User: The target is a bacterial ECF-type RNA polymerase sigma factor, with this sequence: MAGPDPQERFLALLEDHRRILYKVARAYGRTAEDRDDLVQETIVQLWRSFSRYDARFRFSTWMYRIALNVAISFQRREGTRRQHVSPLGPGVLKAVGTVEEPTGDVARLYGAIARLDSLNKALAMLYLDGHSHVEIAEVLGITATNVATRIGRLKDKLRNELLQDDALEGTKT

The starting minibinder is: MSKKKKKKLEALIEEMFRLAEKSGSKSLFKIAKKLERELEKGSESLDDAIFRAKTMLRIYRYQRREARKQ

Co-folded model of the target and the binder:
């Protein structure tokens, strides 16, 4: 009996972490077409790199690194192309609801994250998914000290966007 | 609802078999065959099976495009 088929192993890991694909595409893609292009390109880049994935490390961290690199590159190209691209036709604003659309405070949080630059946007997503400062540093290619400083500023910025006062964070230390 | 997803999965599996025959792709055929058996047994979530079928087709199409550039 042969060992695990690389394609089957990849599909299983990807399926278990597919939420990352949609989260990144939502953060970096402005239109439904852009989000689909991001998902497609990301899956391809993940597959191209899969033979080098080191299973001693978390798949989510490895996947985030590749997905965010694809999305940041896409956003730089989109900035250049934006003047040549027409708005998408009807139905672009009717996003497919595989993931529930956020409402209320969650929608405001995602809106605030969407206004961040590419690096801080990535940092926010990784932080909110519960990655450690060391893991975030590895994914983003910056120092853990830089991560800590940026998280502090991020928390201040998001608090200001969501709150009229500091009481929402409540009684935590 | 599950009837629509089952029909969608069956169509994806048929496409995978068709493309595997044309290309000789053993990986595409093997995964299509596994999905077909899982569908017959009812042993897998339809959403998960559809995601895997779509992902495998996407990988196959990428590999075809890269082969043509060579």
């Amino acid at each position: 009996m042969a060992g695990p088929d690389p394609q089957e192993r990849f599909l299983a890991l990807l399926e278990d972490h597919r939420r990352i694909l949609y989260k990144v595409a939502r953060a970096y893609g402005r239109t439904a077409e852009d989000r689909d292009d991001l998902v497609q390109e990301t899956i391809v880049q993940l597959w191209r790199s899969f033979s080098r994935y080191d299973a001693r490390f978390r798949f989510s961290t490895w996947m985030y690194r590749i997905a965010l690199n694809v999305a940041i590159s896409f956003q730089r190209r989109e900035g250049t192309r934006r003047q040549h691209v027409s708005p998408l036709g009807p139905g672009v604003l009717k996003a497919v609801g595989t993931v529930e659309e956020p409402t209320g405070d969650v929608a405001r949080l995602y809106g605030a994250i969407a206004r961040l630059d590419s690096l801080n946007k990535a940092l926010a997503m990784l932080y909110l998914d519960g990655h450690s400062h060391v893991e975030i540093a590895e994914v983003l290619g910056i120092t853990a000290t830089n991560v800590a400083t940026r998280i502090g500023r991020l928390k201040d910025k998001l608090r200001n966007e969501l709150l009229q006062d500091d009481a929402l964070e409540g009684t935590k230390t | 609802m599950s009837k629509k997803k089952k029909k969608k999965l069956e169509a994806l599996i048929e496409e995978m078999f068709r493309l595997a025959e044309k290309s000789g792709s053993k990986s595409l055929f093997k995964i299509a065959k596994k999905l077909e058996r899982e569908l017959e047994k009812g042993s897998e979530s339809l959403d998960d099976a559809i995601f895997r079928a779509k992902t495998m087709l996407r990988i196959y199409r990428y590999q075809r495009r890269e082969a043509r550039k060579q």

Advisor: All structures and outcomes here are computed rather than measured, with each predicted complex scored at its binding interface.

User: What do the binder mutations F51Q and R52L do as a first step?

Advisor: The variant is far inferior by the score and has no reliable predicted pose. In the parent sequence, F51 on the binder's third helix lies against the target's L14, E15, R18 and L21, while R52 contacts L11 and forms a salt bridge with E15. Giving up both an aromatic surface and a charge pair probably costs too much. Both mutations are dropped.

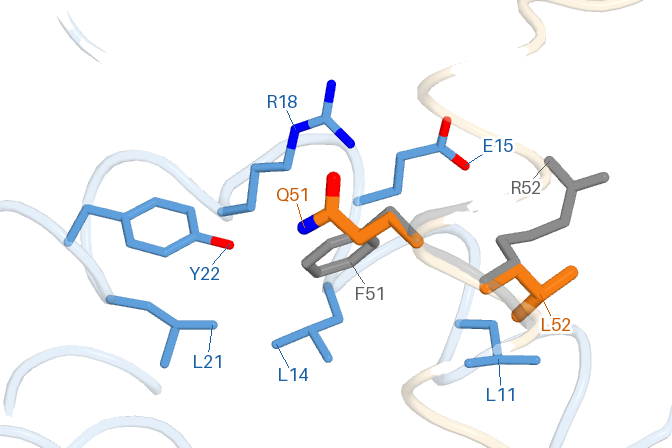
F51Q and R52L overlaid on the parent pose near the target's L14, E15 and R18, with old side chains gray, new ones orange and target residues blue. In every panel, a dashed line is a polar contact in that particular model; the description keeps to bonds found in a majority of the models.

User: What about T55I with Y62F?

Advisor: The modelled interface deteriorates sharply, and the binder cannot be placed with confidence. T55 sits against the target's L11 and L14, where isoleucine may be too large. Y62 rests on the target's V44 and R48 and hydrogen-bonds to R48, and phenylalanine lacks its hydroxyl. Either change could be responsible, and neither is kept.

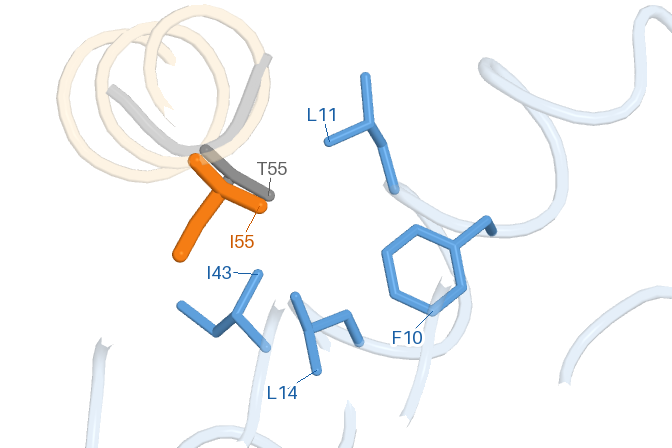
T55I overlaid on the parent pose, with the target's F10, L11, L14 and I43.

User: And I31V with T55M?

Advisor: This pair is also far inferior by the score, with an uncertain pose. I31, on the second helix, covers the target's Q7 and L11, and valine offers less surface there. Methionine at 55 may meanwhile crowd L11 and L14. The parent sequence stands.

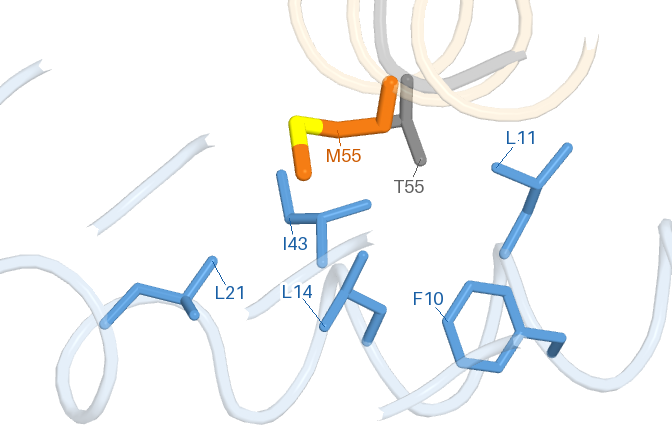
T55M overlaid on the parent pose, among the target's F10, L11, L14 and I43.

User: How do K30Y and F51M fare?

Advisor: They bring a large deterioration in the modelled interface, and no dependable pose emerges. K30 only grazes the target's D5 and E8, but tyrosine removes a positive charge beside those acids. Methionine at 51 stays hydrophobic, yet may not replace the ring's broad contact with the target. Both are discarded.

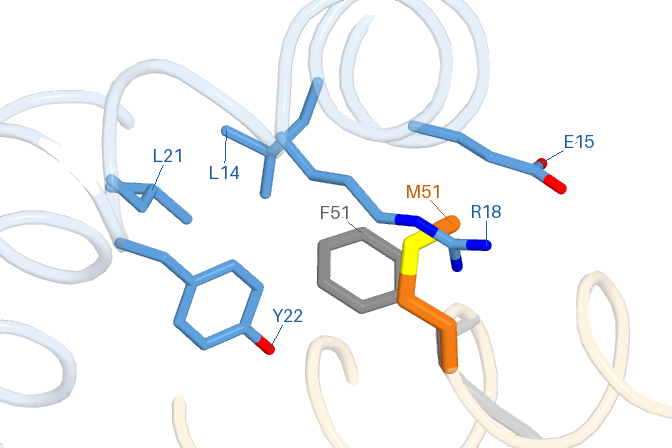
F51M overlaid on the parent pose, beside the target's L14, E15, R18 and L21.

User: What happens with I31L and I59M?

Advisor: The result is inferior by the score, and its placement is doubtful. I31 contacts the target's Q7 and L11, and I59 meets the aromatic F10 and W47. Both replacements are hydrophobic, so shape may be the issue at one site or both. The two isoleucines stay.

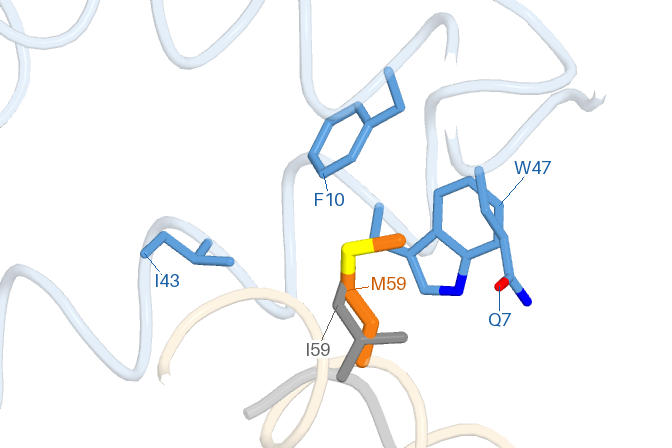
I59M with the target's F10, I43 and W47.

User: Next is M56N with I59V.

Advisor: The modelled interface deteriorates badly, leaving no trustworthy pose. M56 lies against the target's Q7, and asparagine is shorter and more polar. Valine takes a methyl group away from the contact with F10 and W47. This step cannot separate the two effects, and the parent sequence is retained.

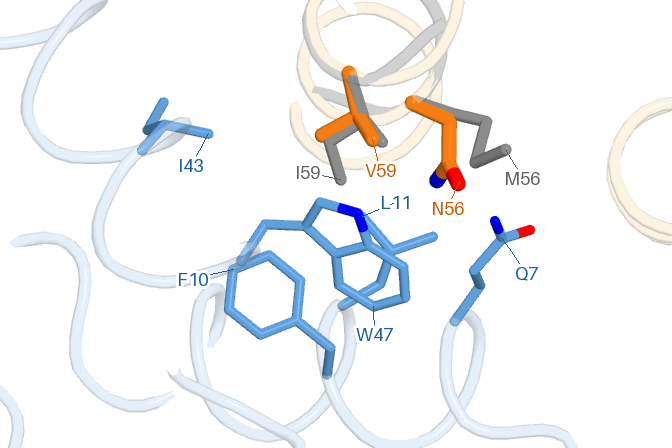
I59V and M56N overlaid on the parent pose, near the target's Q7, F10 and W47.

User: What if I59V is paired with D47A?

Advisor: By the score, this is about level with the parent sequence. V59 still reaches the target's F10 and W47, and binder position 47 only brushes R18 with either side chain. The binder's S27 gains a hydrogen bond to D5, and K30 settles against E8. Valine can evidently fit, which suggests M56N was the larger problem in the previous step, unless D47A compensates here. Neither mutation is carried forward.

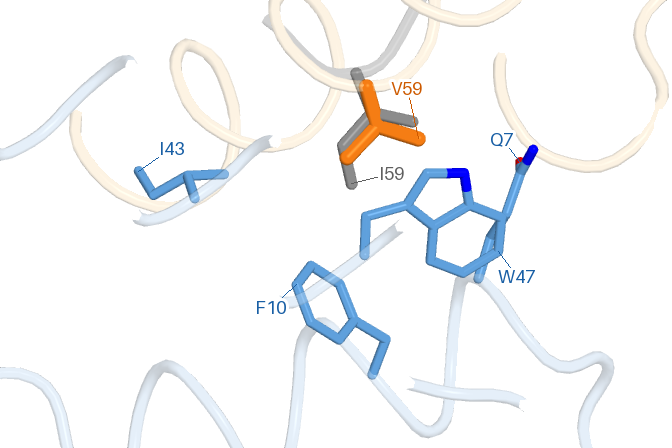
I59V beside the target's F10, I43 and W47.

User: How about R52F and M56S?

Advisor: The variant is inferior by the score, with no convincing pose. Phenylalanine might cover the target's L11 as R52 does, but it cannot make the salt bridge with E15. Serine probably falls short of M56's contact with Q7. Both are set aside.

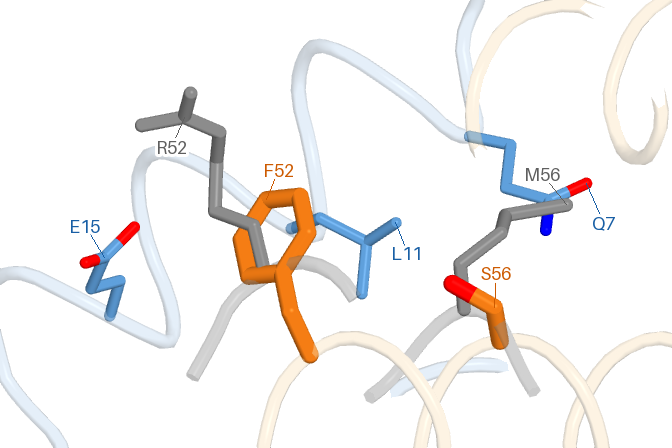
R52F and M56S with the target's Q7, L11 and E15.

User: What comes of F51I with T55N?

Advisor: The modelled interface deteriorates greatly, and the pose is unresolved. Isoleucine has less reach than F51 across the target's surface from L14 to L21. Asparagine puts a polar amide where T55 meets L11 and L14, a likely mismatch with two leucines. The parent sequence is unchanged.

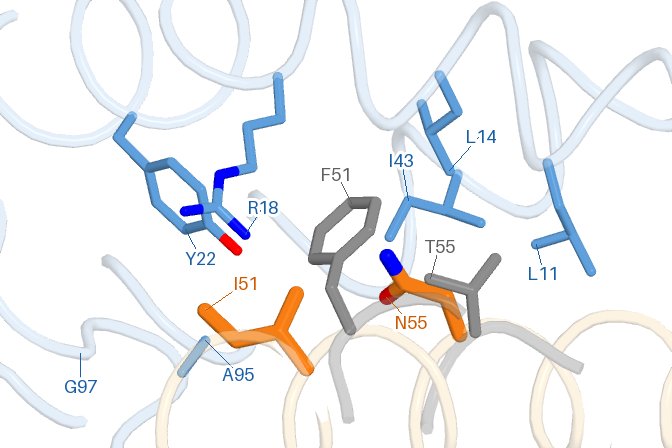
F51I and T55N near the target's L11, L14, R18 and I43.

User: And D48S with I59L?

Advisor: This pair is superior by the score. D48 forms a salt bridge with the target's R18 but also sits near the like-charged E15. Serine gives up that bridge, removes the repulsion and hydrogen-bonds to E15. L59 keeps the contacts with F10 and W47 and adds I43. Either mutation could explain the gain, and both enter the parent sequence.

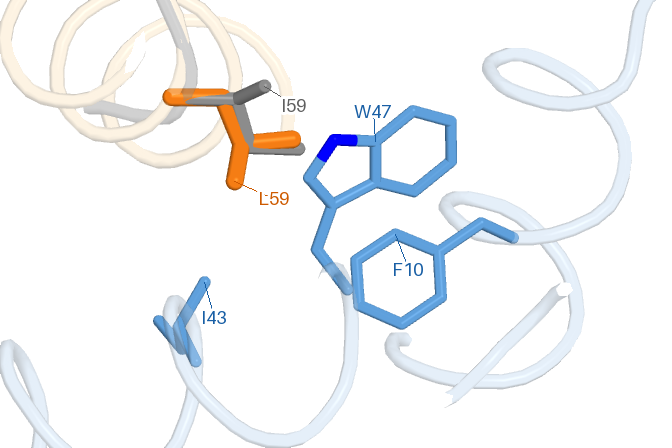
I59L with the target's F10, I43 and W47.

User: What do M56K and L59A do?

Advisor: They leave the design far inferior by the score, without a credible pose. M56 now rests on the target's L11, so lysine brings a charge to a hydrophobic contact. Alanine is probably too small to fill L59's space among F10, I43 and W47. Neither is adopted.

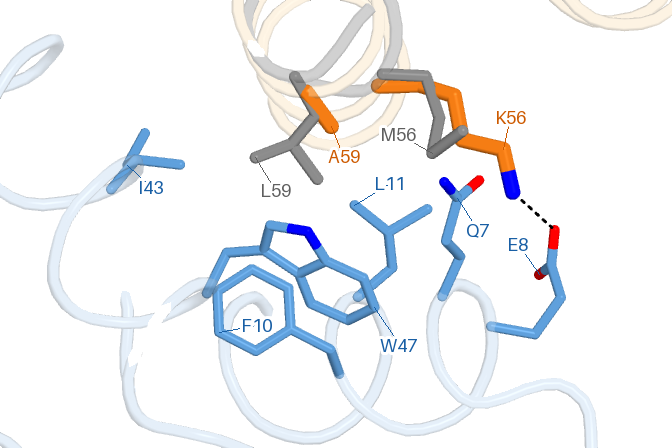
M56K and L59A near the target's F10, L11, I43 and W47.

User: How does T55V with R61E turn out?

Advisor: The modelled interface improves. In this parent sequence T55 contacts only the target's L11, whereas V55 reaches L11, L14 and I43. Valine is about threonine's size, with a methyl replacing the hydroxyl, so it plausibly suits a tight hydrophobic site where larger or more polar residues fit poorly. The binder's R58 also gains contact with V44, and Y62 with W47. Position 61 has no consistent target contact before or after, though its charge reversal could contribute indirectly. Both mutations are carried forward.

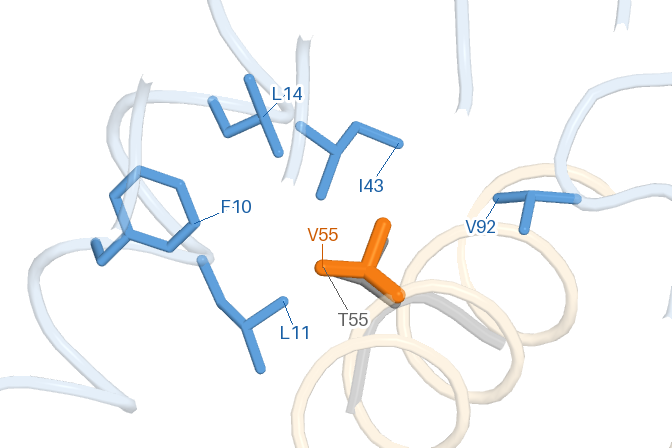
T55V among the target's F10, L11, L14 and I43.

User: What about E61V and Y62M?

Advisor: That combination is inferior by the score. Y62 spans the target's V44, W47 and R48 and hydrogen-bonds to R48, while M62 retains only V44. Position 61 still makes no lasting contact. The binder's E66 gains a salt bridge with R48, but K30 loses one with E8. The smaller footprint at 62 is the likelier cause, and the parent sequence stays.

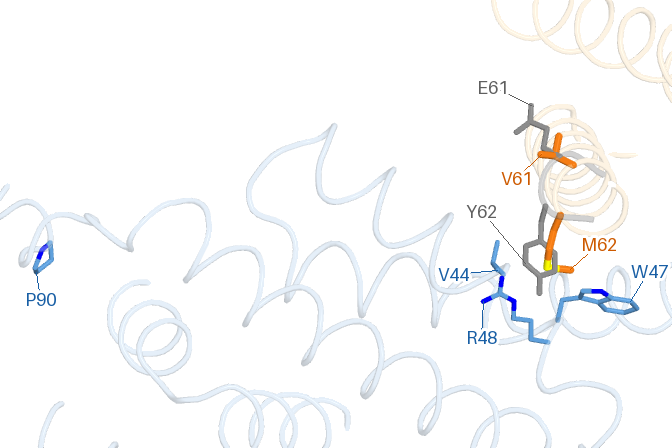
Y62M and E61V with the target's V44, W47 and R48.

User: What is the effect of S25N with S27T?

Advisor: With these, the modelled interface improves. T27, on the second helix, keeps serine's hydrogen bond to the target's D5 and adds packing against D5 and Q7, presumably through its extra methyl group. The binder's K30 also gains packing on E8. Loop position 25 has no regular target contact either way, although an indirect effect is possible. Both join the parent sequence.

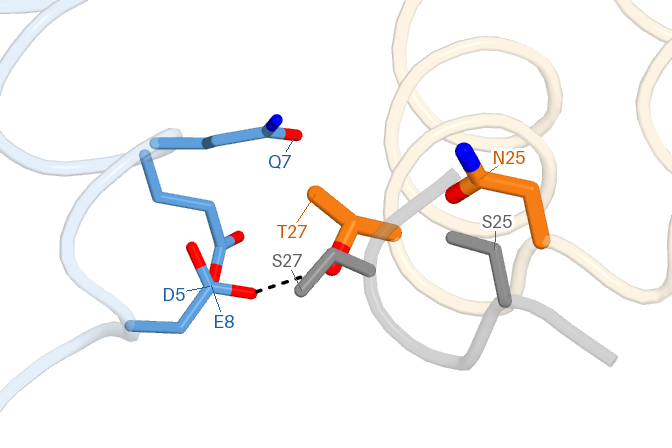
S27T and S25N near the target's D5, Q7 and E8.

User: And S48T with K54A?

Advisor: The modelled interface deteriorates. T48 touches the target's E15 but lacks serine's hydrogen bond to it. K54 only skims the target's V96, while A54 contacts L93. The binder shifts: R52 gains a salt bridge with E8 and M56 meets Q7, but T27 loses its bond to D5 and its contact with Q7, and K30 its packing on E8. Those losses seem to outweigh the gains, and both mutations are left out.

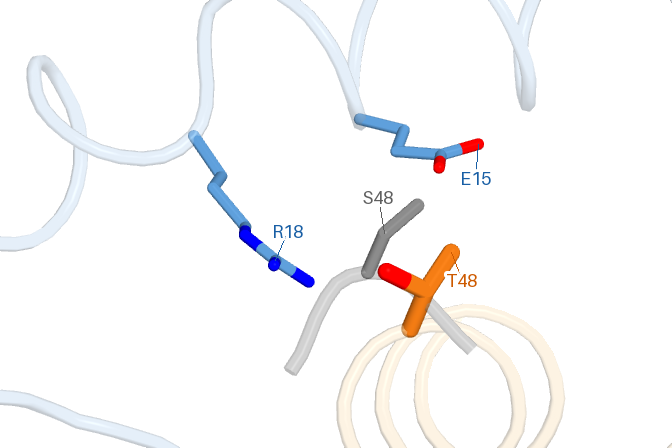
S48T beside the target's E15 and R18.

User: How do K30R and Y62F compare?

Advisor: By the score, they are inferior to the parent sequence. R30 forms salt bridges with the target's D5 and E8 but loses lysine's packing on E8. F62 still covers V44, W47 and R48, without the hydrogen bond to R48. Every replacement tried at 62 lacks the hydroxyl and appears in an inferior design, which suggests it matters, though none is tested alone. K30 and Y62 stay.

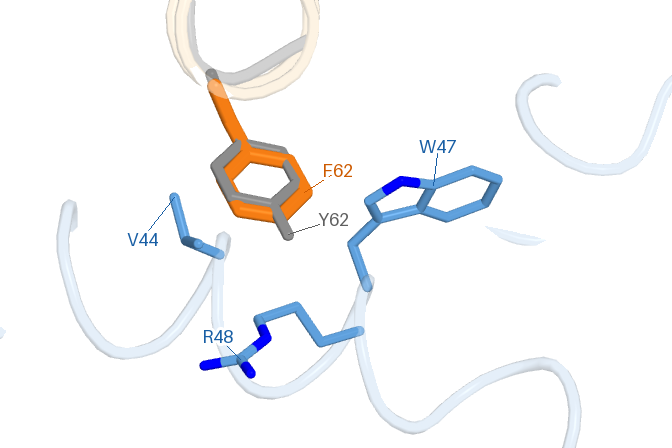
Y62F with the target's V44, W47 and R48.

User: What about F51R with R58I?

Advisor: The modelled interface is essentially unchanged in quality. R51 loses the ring's contacts with the target's L14 and L21 but forms a salt bridge with E15, and it still lies against R18 despite their like charges. I58 keeps R58's contact with Q40 and trades V44 for I43. The new charge pair may offset the lost packing, something glutamine, methionine and isoleucine at 51 cannot offer. The parent sequence is kept.

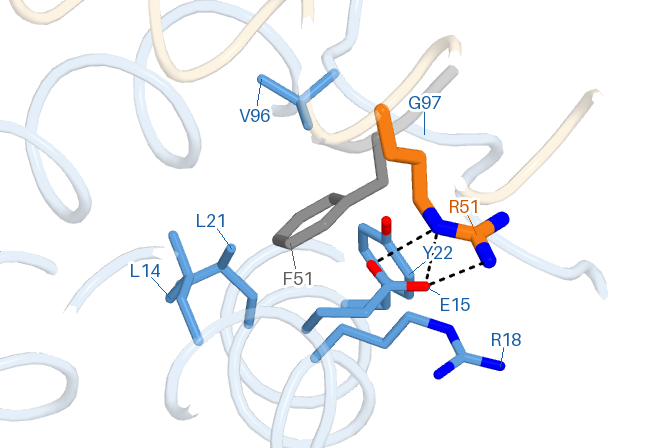
F51R beside the target's L14, E15, R18 and L21.

User: Which design is best overall, and what does this target want from a binder?

Advisor: The best design carries S25N, S27T, D48S, T55V, I59L and R61E. It is far superior to the start by the score, and its interface is predicted with confidence.

Its sequence is: MSKKKKKKLEALIEEMFRLAEKSGNKTLFKIAKKLERELEKGSESLDSAIFRAKVMLRLYEYQRREARKQ

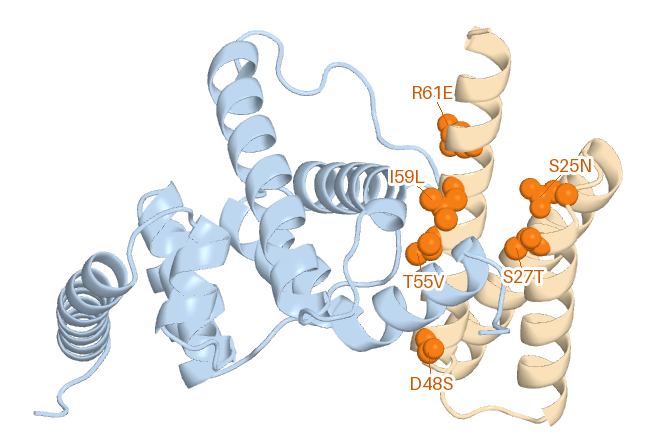
The final complex, with the target pale blue, the binder pale orange and side chains that differ from the start as orange spheres.

The predictions favor a closely fitted hydrophobic core on the binder's third helix: a small valine at 55 against the target's L11, L14 and I43, leucine at 59 against F10 and W47, and methionine at 56 on L11, joined by I31 from the second helix. Aromatic rings flank this core, with F51 over L14 and L21, and Y62 across V44, W47 and R48, hydrogen-bonded to R48. Arginine at 51 is tolerated alongside R58I.

Around the edge, they favor partners for the target's acids: T27 for D5, K30 for E8, and S48 and R52 for E15. The binder's Q63 adds a hydrogen bond to Q7.

Because the mutations come in pairs, individual preferences remain inferences. The predictions argue against bulky or amide side chains at 55, polar ones at 56, alanine at 59, an acid facing E15, and giving up either the charge at 52 or the tyrosine at 62.